# Shaping a minibinder for a bacterial antidote protein

The target is a putative addiction module antidote protein from bacteria, or possibly one domain of it. Its site combines helices and loops, with hydrophobic side chains lying near several acidic ones.

Target sequence: MAKTYRTHEEATVEMFRKDPQLAADYLNSVLEDGDETDLMLALRTLSKAFGGVQEVARQADVNAHTLYRTLSEKGNPELKTLSAILKAMGMRLAIQPLSPQGQHQAHT

Starting minibinder, 84 residues: SRLEKKVEKAKKEVETMAPEEELEVYDPLENESGEYWWVIQYKGKPLFLRIYLDGSIKSIAVRASEEIKKEFDEIVKAIEKILQ

Predicted complex (target, then binder):
């Protein structure tokens, strides 16, 4: 009896393929902690689930070297680049108001 | 490593916390920084965990009912105890 997934990576690939909104919910929850470094590392982990950083770079039409750097701990992508990466994973940016208890303006 | 052994122990503990048909516990993934990403499903709902180098954790329950969140809270507490 062979299992097709047994690891975090295998499980997340299957979960996100079956339900792309789950990947978005996950990333949005990471963003709510307010740490952009965590977001970049989460995107790197997800890119491995979606065929790897080189495949994501090809789909997003960005240089693969740039993408590796963007998804690093110190990465700081331009908005266009971030949008392209998310689109390659079947996601897009969306704007929501902050919750009532912790509001402050987002800054670009 | 000491963190690796604790994470292995936490996985074994979590595997005992609910019937096998209700709980899927996957192998944690060590990232390049030595931290761990981990997903656990209880009754089909995922709990995502990040384990930092100092043993602290963050957890994210996605689409879980209140009842499932309570079980996730017990799971998180058990993991935190082991990672101390």
């Amino acid at each position: 009896m062979a299992k097709t997934y047994r690891t975090h990576e295998e499980a997340t690939v299957e979960m996100f393929r079956k339900d792309p909104q789950l990947a978005a919910d996950y990333l949005n929850s990471v963003l709510e902690d307010g740490d952009e470094t965590d977001l970049m590392l989460a995107l790197r982990t997800l890119s491995k689930a979606f065929g790897g950083v080189q495949e994501v770079a090809r789909q997003a039409d960005v240089n693969a070297h740039t993408l590796y750097r963007t998804l690093s701990e110190k990465g700081n992508p331009e908005l266009k680049t971030l949008s392209a990466i998310l689109k390659a994973m079947g996601m897009r940016l969306a704007i929501q108001p902050l919750s009532p208890q912790g509001q402050h303006q987002a800054h670009t | 490593s000491r963190l690796e052994k604790k994470v292995e122990k936490a996985k074994k503990e979590v595997e005992t916390m609910a019937p096998e048909e209700e709980l899927e516990v996957y192998d944690p993934l060590e990232n390049e920084s030595g931290e761990y990403w981990w997903v656990i499903q209880y009754k089909g709902k995922p709990l995502f965990l990040r384990i930092y180098l100092d043993g602290s954790i963050k957890s994210i329950a996605v689409r879980a009912s209140e009842e499932i969140k309570k079980e996730f809270d017990e799971i998180v507490k058990a993991i935190e105890k082991i990672l101390q």

At the outset, the binder's strands meet target residues including H8, M15, L22 and Y26, while its basic side chains pair with target D19, D25 and D38. All structures and binding effects here are predictions from computer models, not measurements. Each round makes one or more swaps in the incumbent, the best binder so far.

## 1. W37R and R63Q

How does this variant bind compared with the start? About equally, by prediction, so the start remains the incumbent. On strand 3, R37 keeps target H8 but trades packing on target Y26 and A42 for L41 and a salt bridge to D38. In a loop, Q63 replaces salt bridges to target D19 and D25 with a hydrogen bond to D25.

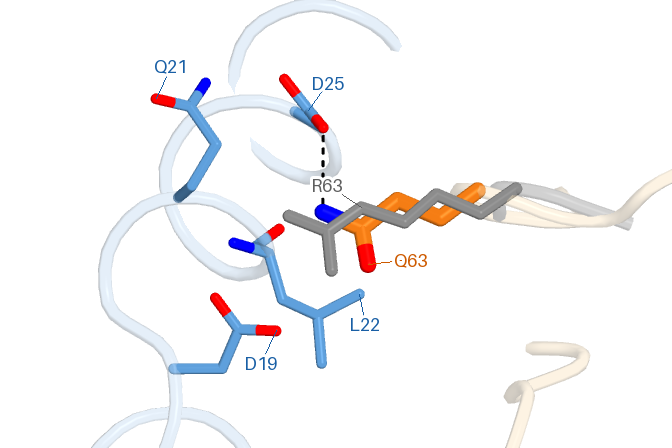
R63Q beside target D19, L22 and D25, with the old side chain gray, the new one orange and target residues blue. Throughout, dashed lines are the polar contacts of just the one model drawn; the text counts only contacts that most of the models share.

## 2. Y26E and R63G

Are these swaps predicted to strengthen or weaken binding? To weaken it greatly. Binder Y26, on strand 1, rests against target R6 and A11 in the incumbent. Its ring and the charge of binder R63 disappear together, and the variant cannot be placed reliably.

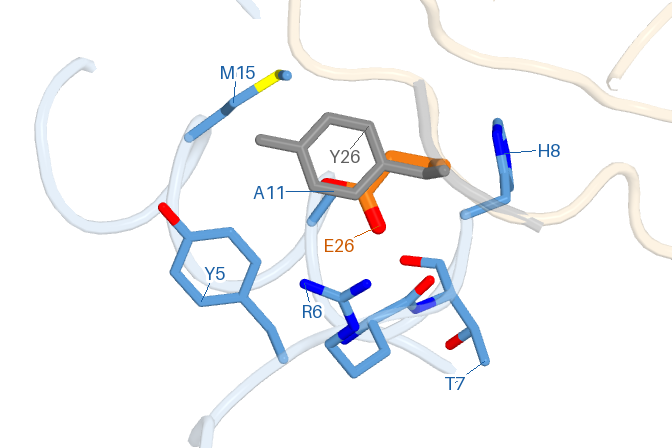
Y26E overlaid on the earlier pose, near target R6 and A11.

## 3. R63Y

Would you expect R63Y to help the binder engage? No, it should hinder engagement severely. Tyrosine cannot reproduce arginine's salt bridges to target D19 and D25. Glutamine cannot either, yet is tolerated in round 1, so the bulky ring may be the problem. No dependable pose is available to check this.

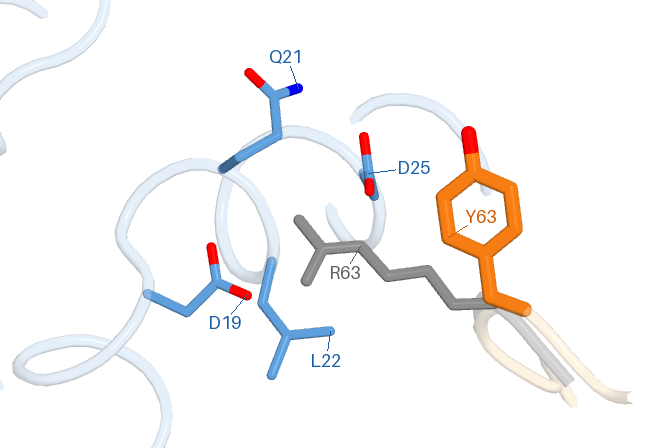
R63Y overlaid on the earlier pose, near target D19, L22 and D25.

## 4. L29Q

How does L29Q compare with the incumbent? It is predicted to bind more tightly and becomes the incumbent. On strand 2, leucine only leans against target H8. Glutamine also hydrogen-bonds to it and reaches target E9, suggesting that an amide suits this polar patch. The binder shifts, however, and its D27 loses backbone hydrogen bonds to target R6 and H8.

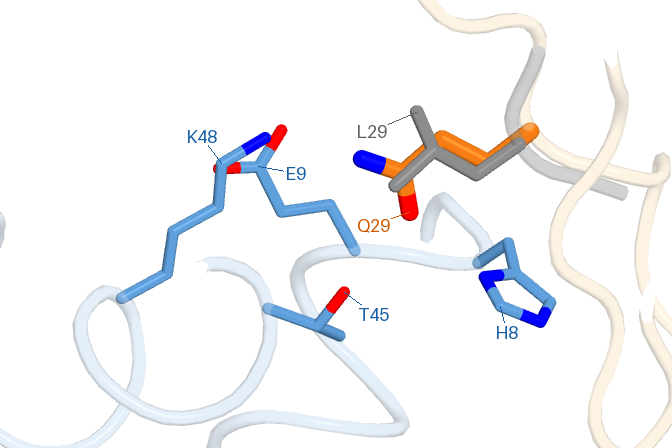
L29Q with target H8 and E9.

## 5. K58L

Should K58L strengthen or weaken binding? The prediction is much weaker binding. Lysine on strand 5 forms a salt bridge with target D38, which uncharged leucine cannot supply. That loss is the likely cause, though the variant's placement is uncertain.

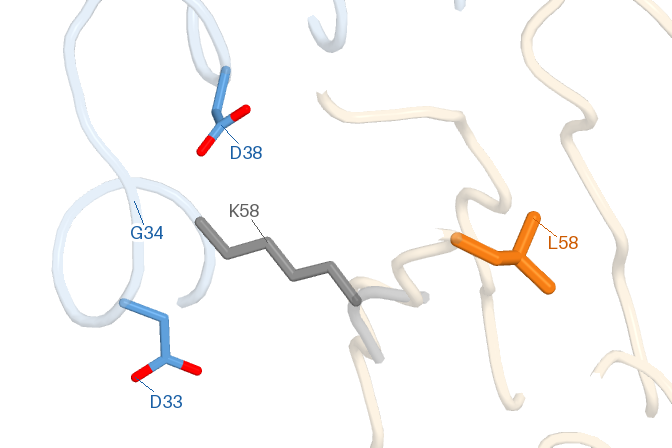
K58L overlaid on the earlier pose, near target D33 and D38.

## 6. Q41E and F48W

Would you expect this pair to help? Yes, it is predicted to help, and both swaps carry forward. On strand 4, W48 keeps phenylalanine's contacts with target F16 and Y26, exchanges M15 for L22, and hydrogen-bonds to T12. On strand 3, E41 sits more firmly against target M15 than glutamine does. Binder D27 regains its backbone bonds, while binder Q29 loses its bond to target H8. This round alone cannot divide the credit.

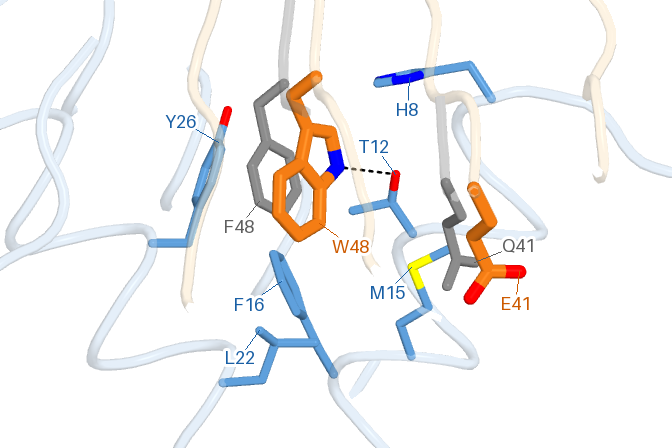
F48W and Q41E among target T12, M15, F16, L22 and Y26.

## 7. Q29P, K58S and V62P

How does this trio bind relative to the incumbent? Far more weakly, in the model. Binder P29 touches target H8 but lacks glutamine's hydrogen bonds to T7 and the E9 backbone. Binder S58 gives up salt bridges to target D35 and D38, and loop residue P62 trades target L22 for Y26. Lost polar bonds and proline's rigidity could both contribute.

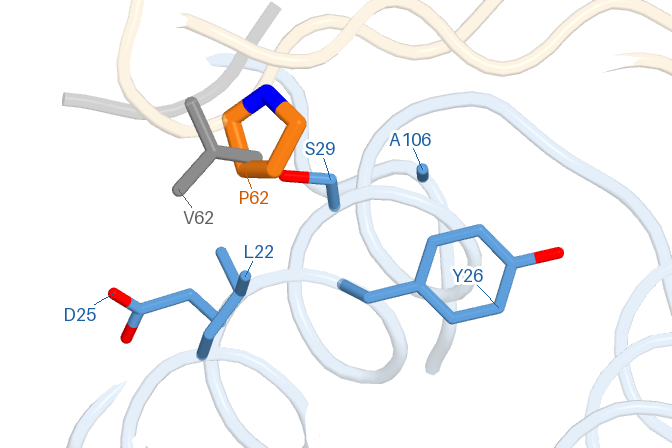
V62P with target L22, D25 and Y26.

## 8. L23W, E24G and K58I

Is binding predicted to rise or fall with these swaps? To fall sharply. On strand 1, position 23 makes no lasting contact and position 24 only grazes the target, before and after. Binder I58 loses target D33, D35 and D38, and the pose moves. Given round 5, the missing lysine is the leading suspect.

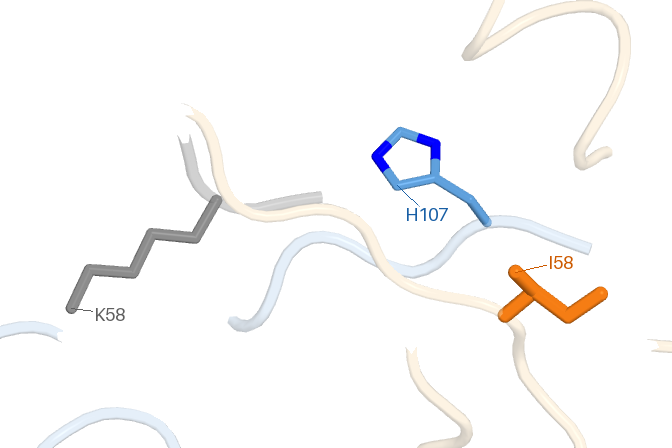
K58I and target H107, with the old binder overlaid on the new pose.

## 9. E35K, W38T and E41F

Would these strand 3 swaps aid engagement? No, they are expected to hinder it badly. Binder K35 turns a like-charge encounter with target E73 into a salt bridge, and binder F41 adds target A11 to M15. However, backbone hydrogen bonds vanish between binder position 38 and target H8, and between binder D27 and target R6 and H8. Those losses may outweigh the gains.

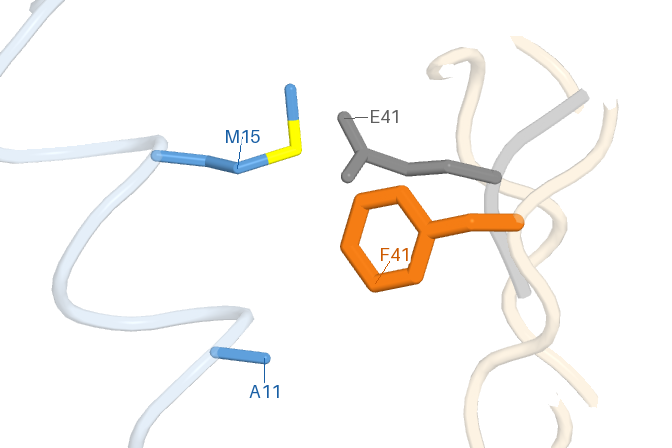
E41F with target A11 and M15.

## 10. E24N and R63W

How does this pair measure against the incumbent? Its predicted binding is far weaker, with no trustworthy pose. In the incumbent, E24 merely brushes target K3, whereas R63 pairs with target D19 and D25. As in round 3, an aromatic ring may fit this loop position poorly.

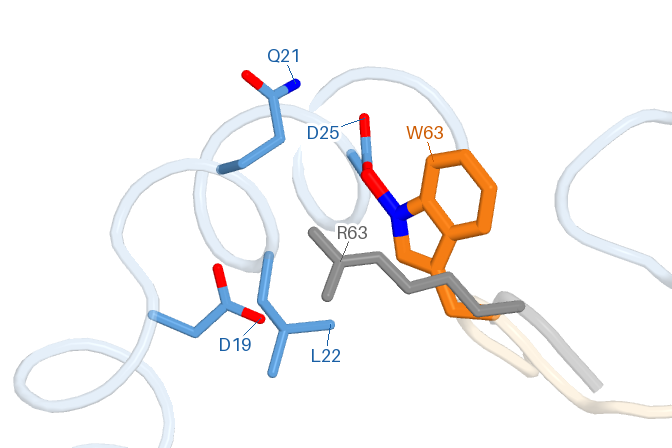
R63W with target D19, L22 and D25.

## 11. E20R

Does E20R strengthen or weaken predicted binding? Neither, so the incumbent stays. This loop position has no persistent target contact with either side chain, which probably explains why reversing its charge matters little.

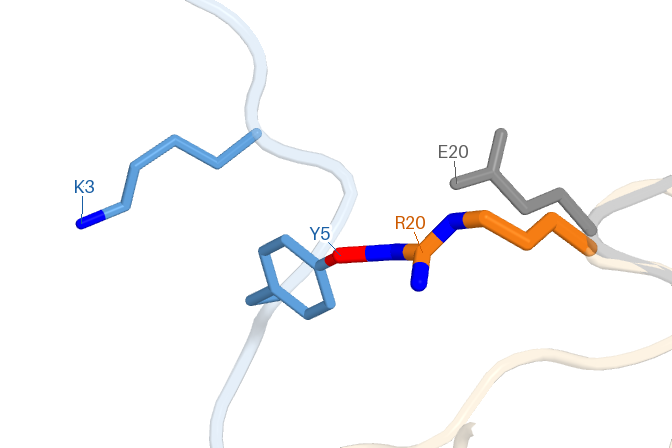
E20R with target K3 and Y5.

## 12. V62Q

Would you expect V62Q to help? No, the model suggests it hinders engagement. Glutamine retains this loop's packing against target L22 and D25 and adds a hydrogen bond to S29. The contacts do not explain the decline.

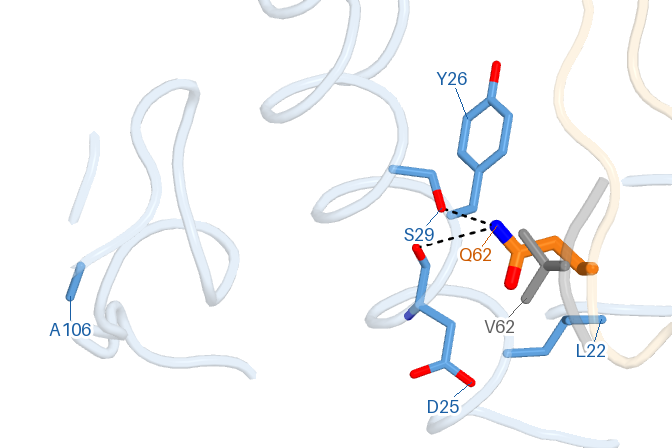
V62Q with target L22, D25 and S29.

## 13. S59A and A61R

How does binding compare after these swaps? It is computed to be about the same, and neither is kept. Position 59 on strand 5 and position 61 in the following loop lack stable target contacts both before and after.

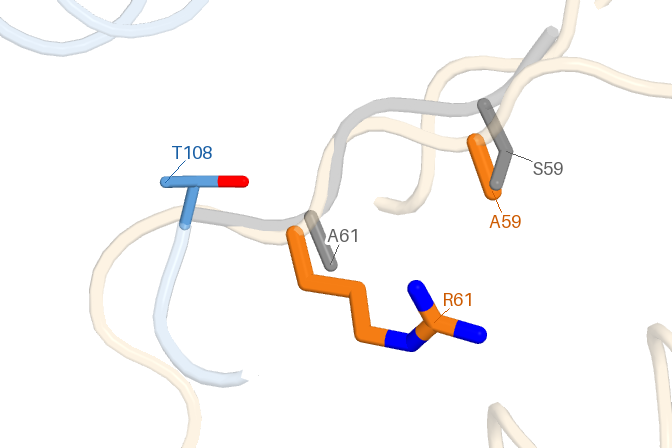
A61R and S59A with target T108.

## 14. V25E, Q29S and Y52N

Should this combination tighten or loosen binding? It is predicted to loosen it greatly. Binder S29 only skims target H8, perhaps too short to keep glutamine's bonds to T7 and E9. On strand 1, E25 gains a faint contact with target T4, while N52 on strand 4 loses one with target D38. The binder also shifts, and its W38 and V39 lose backbone bonds to target H8.

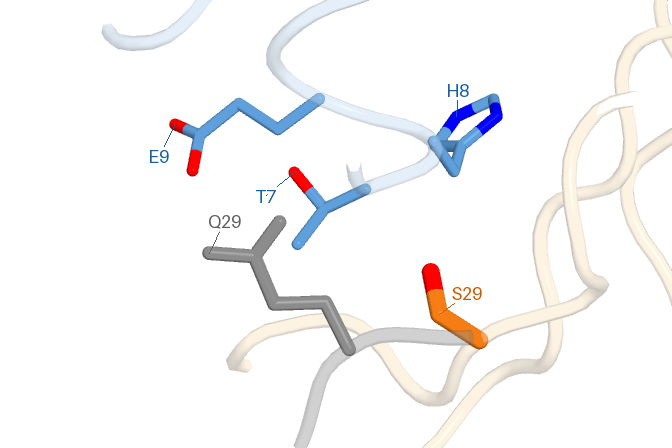
Q29S with target T7, H8 and E9.

## 15. W38M, R50K and R63Q

Would you expect these swaps to improve engagement? Yes, predicted binding improves, making this the incumbent. On strand 4, K50 bridges to target D35 and D38, where arginine pairs with D38 and E73. Target E73 now meets binder N31 and E32. Binder M38 loses the backbone bond to target H8, and binder Q63 trades its salt bridges for a hydrogen bond to target D25, still touching L22. The rearranged charge pairs may help, but no swap is isolated.

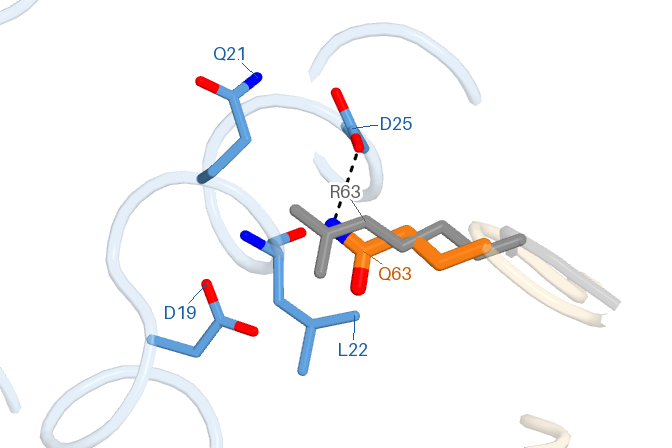
R63Q with target D19, L22 and D25.

## 16. W48F

How does W48F bind compared with the incumbent? More weakly, by prediction, so tryptophan stays. Phenylalanine still touches target T12 and Y26 but loses F16, L22 and the hydrogen bond to T12. This lone reversal suggests that tryptophan's larger ring and NH group suit the pocket.

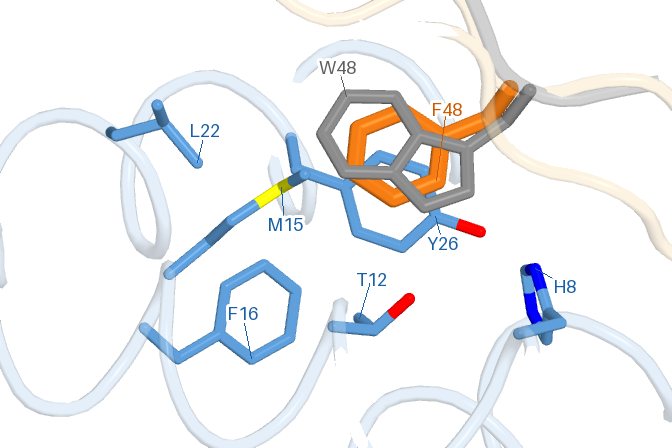
W48F among target T12, F16, L22 and Y26.

## 17. E32R, M38K and K58N

Are these swaps predicted to strengthen or weaken binding? To weaken it greatly, leaving the pose unresolved. In the incumbent, loop residue E32 makes a backbone hydrogen bond with target E73 despite their like charges, and binder M38 grazes target H8. Binder K58 pairs with target D33 and D38, so losing its charge is again a plausible cause.

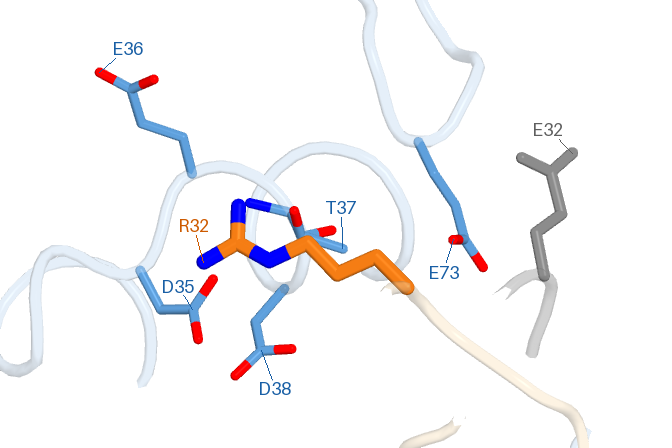
E32R overlaid on the earlier pose, near target D35, D38 and E73.

## What this target wants

The best design comes from round 15 and is predicted to bind far better than the start. It carries L29Q, W38M, Q41E, F48W, R50K and R63Q.

Final sequence: SRLEKKVEKAKKEVETMAPEEELEVYDPQENESGEYWMVIEYKGKPLWLKIYLDGSIKSIAVQASEEIKKEFDEIVKAIEKILQ

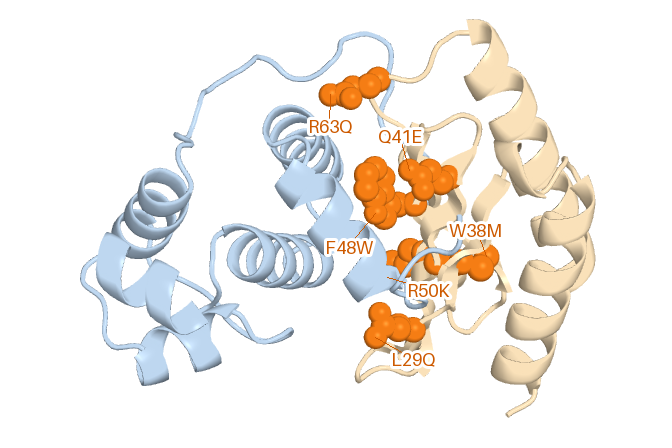
The final complex, with the target pale blue, the binder pale orange and side chains changed from the start as orange spheres.

The predictions favor tryptophan at binder position 48, covering target F16, L22 and Y26 while bonding to T12. They favor glutamine at binder position 29, beside target T7 to E9. Nearby, the best design retains the packing of binder Y26 and the backbone hydrogen bonds of binder D27 and V39.

Facing target D33, D35 and D38, the predictions favor positive side chains at binder positions 50 and 58. Every variant lacking K58 fares far worse. Along the binder's loop, valine is preferred to glutamine at 62, while 63 accepts arginine or glutamine.

The models argue against aromatic rings at 63, neutral residues at 58 and a smaller ring at 48. They also caution against judging a swap by one new hydrogen bond or salt bridge, since either can accompany weaker predicted binding.